# Mutating a helical minibinder against a bacterial DUF6869 protein

The surface that this binder covers on its target, a bacterial DUF6869 domain-containing protein, is built from helices and neighboring loops. Exposed aromatic and aliphatic side chains lie among charged ones, and two helices of the 75-residue binder rest across them. All structures and outcomes here are computed, with no affinity measurements behind them.

Target sequence: MNEMDWQSLIDAWIAGTDAGPNSLEYEKNWWAIKKVMDWTFQNNHDLLWQFILRTYQRELTDRTLDVLAAGPLEDLISKYGSIYIDRIEILAKKDECFNYLLGGVWQNTASDDIWVRVLQLRREVW

Starting binder sequence: KKEKERRRRRLRERLKIYSKLLDWLREEYEEVLENGDDDDEEDRELRELIKQVVAFFRFKILRILLALKELEEEE

Predicted structure:
Amino acid sequence: MNEMDWQSLIDAWIAGTDAGPNSLEYEKNWWAIKKVMDWTFQNNHDLLWQFILRTYQRELTDRTLDVLAAGPLEDLISKYGSIYIDRIEILAKKDECFNYLLGGVWQNTASDDIWVRVLQLRREVW
Amino acid sequence: KKEKERRRRRLRERLKIYSKLLDWLREEYEEVLENGDDDDEEDRELRELIKQVVAFFRFKILRILLALKELEEEE
Repeated sequence: MNEMDWQSLIDAWIAGTDAGPNSLEYEKNWWAIKKVMDWTFQNNHDLLWQFILRTYQRELTDRTLDVLAAGPLEDLISKYGSIYIDRIEILAKKDECFNYLLGGVWQNTASDDIWVRVLQLRREVW
Repeated sequence: KKEKERRRRRLRERLKIYSKLLDWLREEYEEVLENGDDDDEEDRELRELIKQVVAFFRFKILRILLALKELEEEE
């Protein structure tokens, strides 16, 4: 995906997520929400990771930050934690915003050894 | 008590989001789920993938419902 494709996707994902699931804005932007969700199940973990990296740096409401944590990031850790945990550790140690984002993540289907490492990293659970 | 209320609200919002996502998925893939050809390999694979996606989000919903119940019991 090029930079314009990323901007369009992230803008749509944020707009739909922020407006909430019973809004016309959510319906308009469902294509972006579904696309990001599909990456989890299509083994497109590299795109999912790039989406997370780009989106957490945007100016987000509490609702949208919560969904980013509980959706894309939690899903990445649940399904692809063995691939990304080292990168997550590096980023969470040097970036307080990313560390804070981890506070919204639940274990769900993440393996116990990955989850222990997440718990050792994050400074606040919210 | 304010922190508990914020957590409860956050959990209810997550519940709404995952519930709506499941509704949209069911609506979008309704034909394959109900009428897919069991003899067609592509239909079988798509149906199985959709079932995995639905199960994944139902698990998230179950965890949220249990957490909300625990918050009620702490009152």

Each mutant is made from the best design so far, initially the starting binder, and compared with it. Mutations always refer to the binder.

## Tyr29Lys

The Tyr29Lys variant is predicted to lose a great deal of affinity. Tyr29, in the first helix, lies against target Lys34 and hydrogen-bonds to it. The mutant cannot be placed reliably on the target, so its contacts are unknown. A plausible cause is repulsion between the new lysine and Lys34. Tyrosine stays.

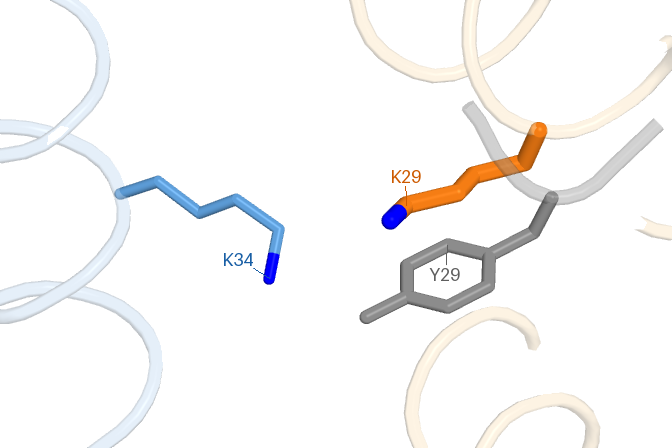
Tyr29Lys beside target Lys34, with the old side chain in gray, the new one in orange and the target in blue. Only one of the repeated predictions is pictured each time, with dashes for its possible hydrogen bonds; the discussion ignores those that don't recur across predictions.

## Phe56Gln

The binder bearing Phe56Gln is expected to engage the target far less tightly than the best design so far. In the second helix, Phe56 rests against target Phe41, Asp75 and Lys79. With glutamine, no dependable binding arrangement emerges. A flexible polar amide is probably a poor substitute for a broad nonpolar ring next to Phe41, and the mutation is dropped.

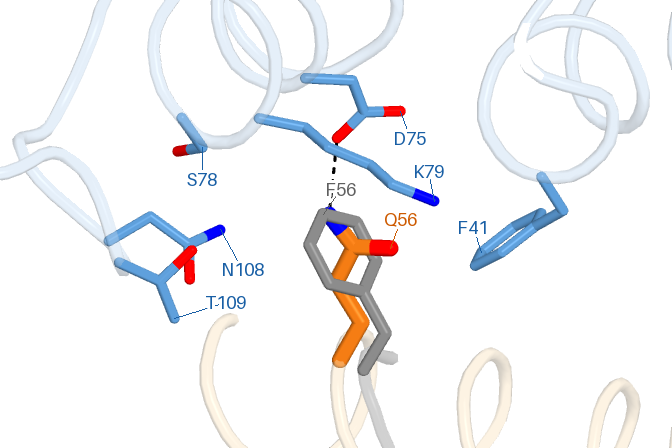
Phe56Gln with target Phe41, Asp75 and Lys79 among the surrounding residues.

## Arg10Lys, Val53Phe and Phe57Tyr

This combination is a heavy loser for predicted binding. Arg10, in the first helix, contacts target Asp66 and Trp126. In the second, Val53 meets target Phe41, and Phe57 covers target Met37 and Phe41. The mutant's position on the target is uncertain. Extra bulk at 53 and a hydroxyl at 57 could crowd the nonpolar patch, but no mutation can be blamed individually, and none is kept.

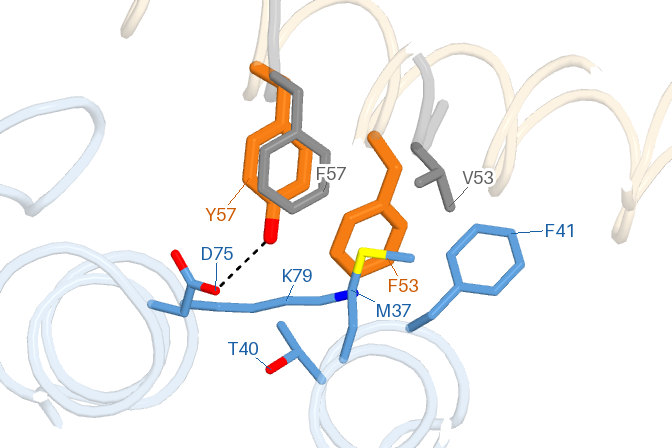
Val53Phe and Phe57Tyr near target Met37 and Phe41.

## Tyr29Trp

Against the best design so far, Tyr29Trp likely ties on binding. Tryptophan gives up the tyrosine's hydrogen bond and packing with target Lys34 and makes no lasting contact of its own. Those interactions therefore seem dispensable, which suggests that lysine's problem here was its charge. A tie does not displace the current design.

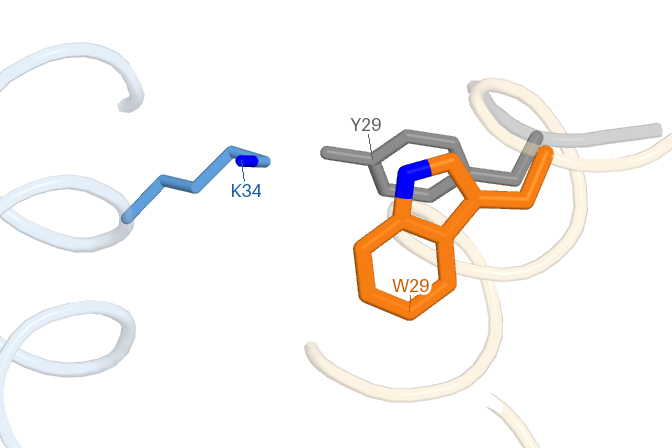
Tyr29Trp beside target Lys34.

## Arg14Leu

The Arg14Leu variant keeps its affinity in the prediction. Arg14, in the first helix, forms a salt bridge with target Asp66, lies against Ala70 and hydrogen-bonds to the backbone of Gly104. Leucine can make neither polar interaction, but it nestles against target Asp66, Val67 and Ala70, while binder Arg10 takes over the bond to Gly104. These gains may offset the losses. Arginine is retained.

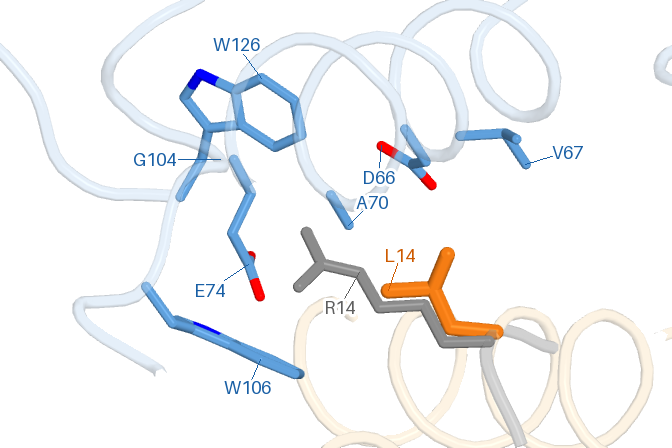
Arg14Leu with target Asp66, Val67, Ala70 and Gly104.

## Phe57Leu

The binder bearing Phe57Leu is predicted to hold the target less tightly. Phenylalanine spans target Met37 and Phe41, whereas leucine only grazes Met37. Binder Leu49 and Val53 pick up contacts with this patch, but binder Glu28 loses its packing against target Lys34, as does binder Phe56 against target Lys79. Nonpolar character alone is apparently insufficient without the ring's reach, so Phe57 stays.

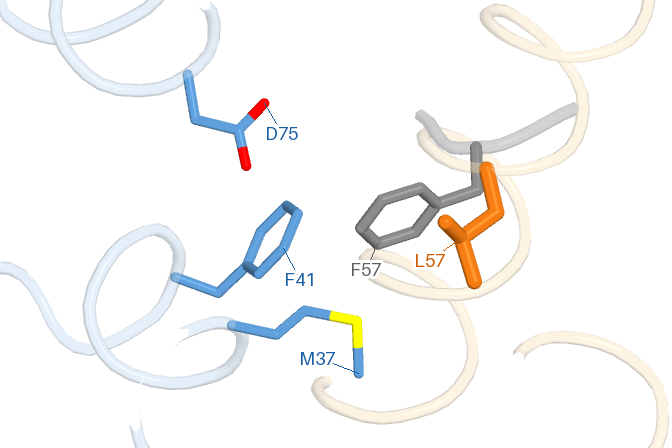
Phe57Leu near target Met37, Phe41 and Asp75.

## Arg10Ile, Arg14Lys and Trp24Val

For predicted binding, this trio loses by a wide margin. The two arginines originally contact target Asp66, and Trp24, farther along the first helix, lies against target Glu27 and Trp30. The mutant finds no convincing placement. Isoleucine and valine branch at the β-carbon, which helices tend to disfavor, and lysine offers fewer hydrogen bonds than arginine. Any of these could contribute, and all are discarded.

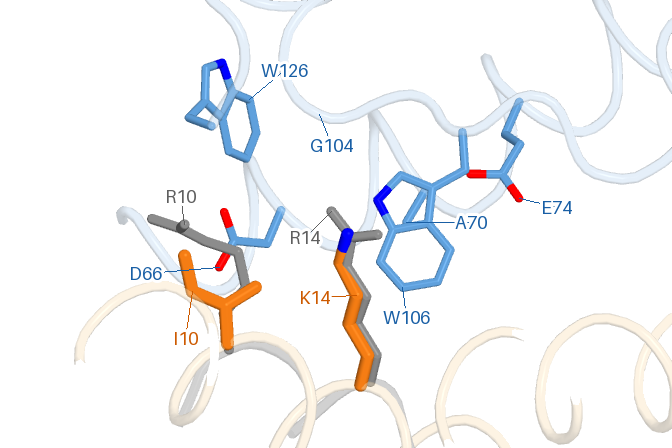
Arg10Ile and Arg14Lys near target Asp66, Gly104 and Trp126.

## Glu28Asn

Glu28Asn likely loses badly on binding. Glu28, in the first helix, forms a salt bridge with target Lys34 and a hydrogen bond with target Trp30. Asparagine is shorter and uncharged, and the modelled complex becomes too uncertain to interpret. Together with Tyr29Lys, this suggests that Lys34 favors a negative neighbor. Glutamate remains.

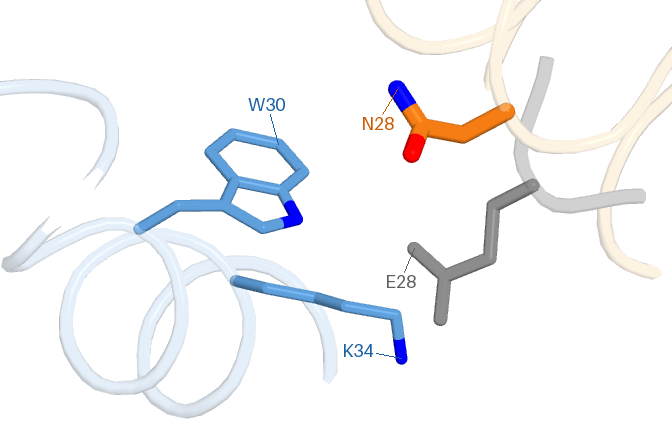
Glu28Asn with target Trp30 and Lys34.

## Trp24Lys

The Trp24Lys variant gains substantially in predicted affinity. Tryptophan lies against target Glu27 and Trp30 without answering the glutamate's charge. Lysine keeps the contact with Trp30 and adds a salt bridge to Glu27, and binder Lys20 now pairs with Glu27 too. Lysine probably suits this site because its hydrocarbon stem can lie along a ring while its charged tip meets an acid. This mutant becomes the best design so far.

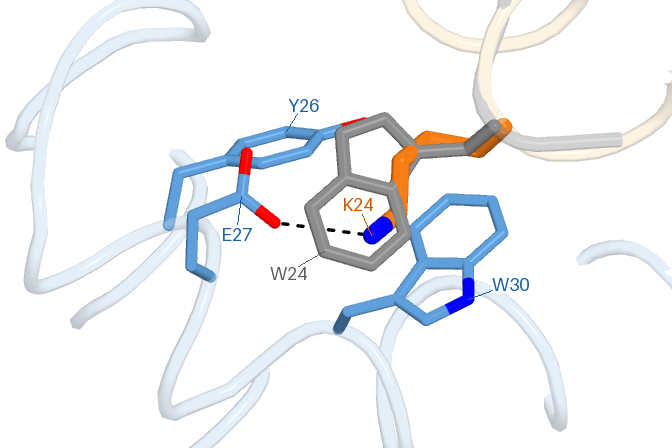
Trp24Lys with target Tyr26, Glu27 and Trp30.

## Leu25Asn, Asp38Pro and Val53Ala

The binder bearing these mutations is expected to engage the target more tightly than the best design so far. In the first helix, Asn25 only brushes target Met37, which leucine contacted fully. Position 38, in the binder's loop, has no persistent target contact before or after. Ala53 still meets target Phe41.

Around them, binder Leu21 gains contact with target Met37 and binder Leu49 with target Phe41 and Gln42, although binder Phe56 loses target Lys79. A smaller residue at 53 may let the helices settle differently, and proline may stiffen the loop, but the contributions cannot be separated. All three are carried forward with Lys24.

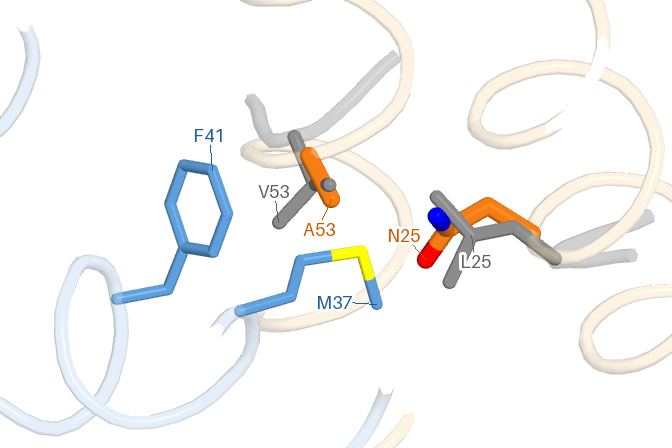
Leu25Asn and Val53Ala near target Met37 and Phe41.

## Leu11Met, Phe56Asp and Arg63Tyr

This set is a predicted loser for binding. Met11 in the first helix and Tyr63 in the second contact target Trp106, as their predecessors did. Asp56 still touches target Phe41 and gains a salt bridge with Lys79, but it brings negative charge close to target Asp75. Binder Leu21 loses target Met37, binder Phe57 loses target Phe41, and binder Lys60 loses its hydrogen bond to the target's Ala70 backbone. Repulsion and poorer packing may outweigh the new bridge, though Asp56 is not tested alone. The set is dropped.

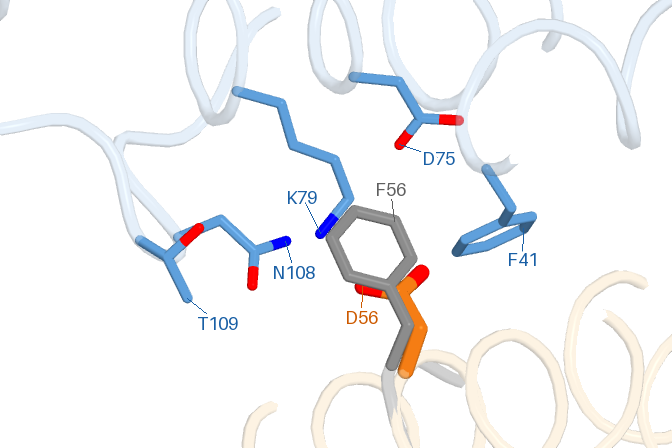
Phe56Asp with target Phe41, Asp75 and Lys79.

## Phe59Tyr

Against the best design so far, Phe59Tyr likely makes no difference to binding. Either ring, projecting from the second helix, rests on target loop residues Asn108 and Thr109. The added hydroxyl makes no new bond to the target and seems simply to be tolerated. Phe59 stays.

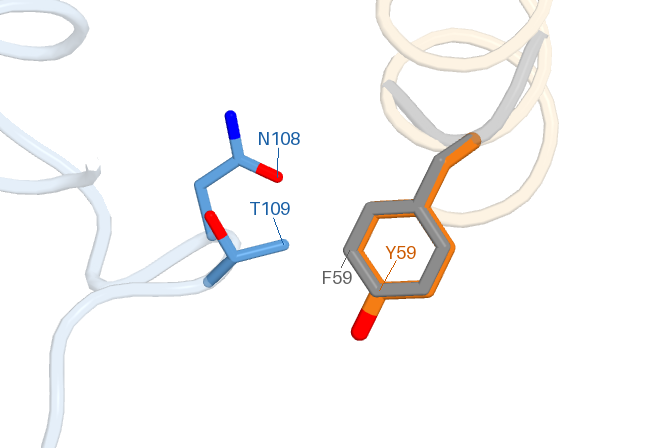
Phe59Tyr against target Asn108 and Thr109.

## Arg47Ile

The Arg47Ile variant is predicted to retain its affinity. Position 47 lies in the second helix, where neither side chain makes sustained contact with the target. That probably explains why so large a chemical change has so little effect. The mutation is not adopted.

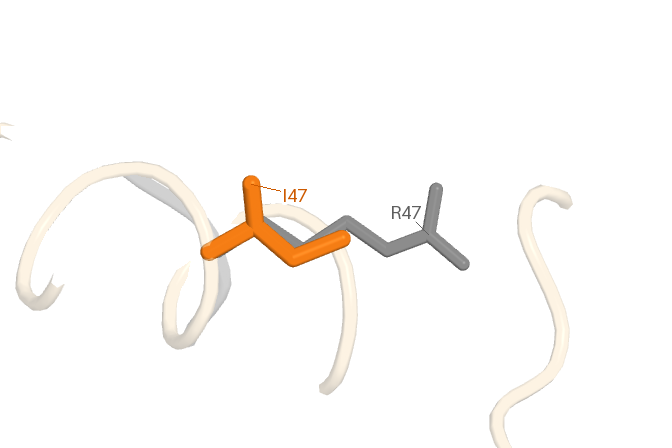
Arg47Ile, with no target residue close enough to be drawn.

## Arg10Lys, Glu13Leu and Phe56Tyr

The binder bearing these mutations is computed to bind less tightly than the best design so far. Lys10 keeps contact with target Trp126 and hydrogen-bonds to its backbone, but leaves Asp66. In the first helix, Glu13's salt bridge with target Arg63 gives way to leucine packing against that arginine and Asp66. Tyr56 preserves the ring's contacts with target Phe41 and Asp75 and adds a hydrogen bond to Asp75.

New hydrogen bonds need not help, since polar groups must shed water to form them. The lost salt bridge may also matter, but the cause is unresolved. None of these mutations is kept.

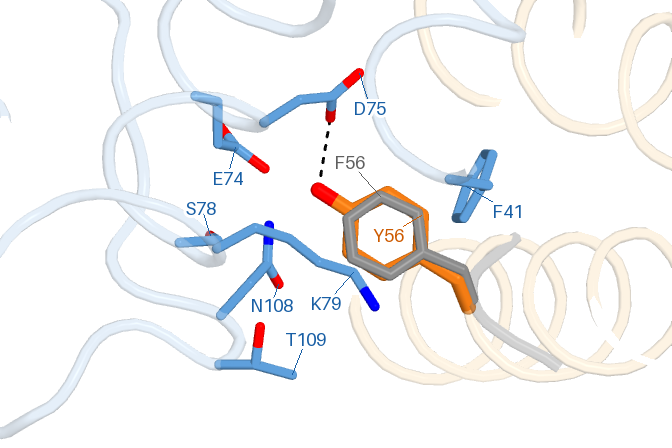
Phe56Tyr with target Phe41, Asp75 and their neighbors.

## Arg10Tyr, Gln52Leu and Arg63Tyr

This combination loses heavily in predicted binding. Tyr10 contacts target Asp66 and Trp126, as arginine did. In the second helix, Gln52 skims target Phe41 and Lys79, and leucine skims only Phe41. Tyr63 keeps target Trp106 and adds Asn108. Binder Arg14 gains target Trp106 and a salt bridge to Glu74, while binder Leu21 loses target Met37.

These contacts do not explain so large a drop. Removing two positive charges near an acidic surface is one possible cause. The design stays unchanged.

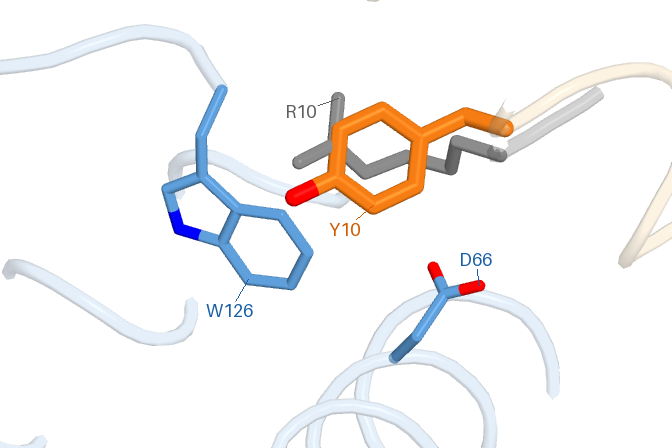
Arg10Tyr with target Asp66 and Trp126.

## Arg14Ile

Against the best design so far, Arg14Ile likely loses a great deal on binding. Isoleucine touches target Asp66 and Ala70 but forfeits the salt bridge and the Gly104 hydrogen bond. Binder Tyr18 gains a bond to the target's Gly71 backbone, and binder Arg63 reaches target Asn108. Meanwhile, binder Lys20 loses its bond to the target's Pro21 backbone, and binder Leu21 loses target Met37.

Leucine was tolerated here, albeit in the starting design, so charge loss alone is an unlikely explanation. Isoleucine does not reach target Val67, binder Arg10 does not take over Gly104, and β-branching may suit the helix less well. Arg14 stays.

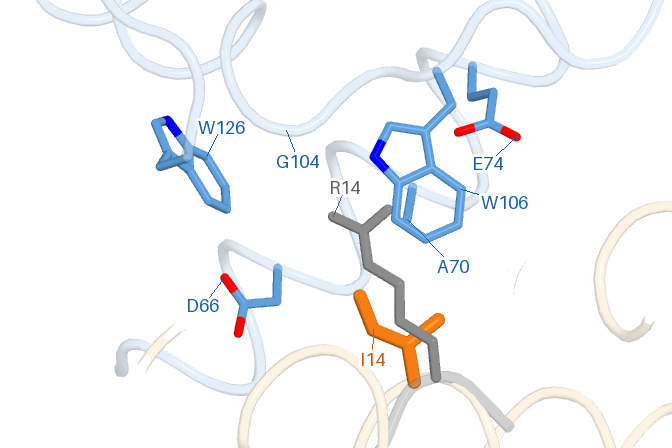
Arg14Ile with target Asp66, Ala70 and Gly104.

## The resulting design

The best design overall carries Trp24Lys, Leu25Asn, Asp38Pro and Val53Ala. It is predicted to bind far better than the starting binder, and its interface is modelled with confidence.

Its sequence: KKEKERRRRRLRERLKIYSKLLDKNREEYEEVLENGDPDDEEDRELRELIKQAVAFFRFKILRILLALKELEEEE

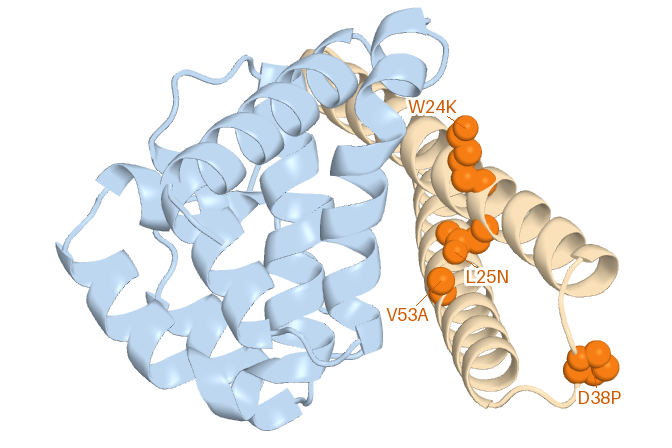
The whole final complex, with the target in pale blue, the binder in pale orange and the side chains that differ from the start as orange spheres.

## What this target wants from a binder

The predictions favor broad nonpolar cover over target Met37 and Phe41. Phenylalanines at binder positions 56 and 57 supply it, supported by Leu21, Leu49 and a small residue at 53. Binder Leu11, Arg63 and Ile64 surround target Trp106, although none is tested alone. Either phenylalanine or tyrosine serves at 59.

They also favor complementary charges on long side chains: binder Lys20 and Lys24 for target Glu27, binder Glu28 for target Lys34, and binder Arg14 for target Asp66. The single mutations at 24 and 28 give the clearest evidence. Binder Glu13 also pairs with target Arg63, and binder Lys60 with target Glu74 and Asp75, but their individual value is not established.

The predictions argue against lysine at 29, asparagine at 28, glutamine at 56, leucine at 57 and isoleucine at 14. Every combination that replaces Arg10 also fares worse, which is reason for caution without proving that residue responsible.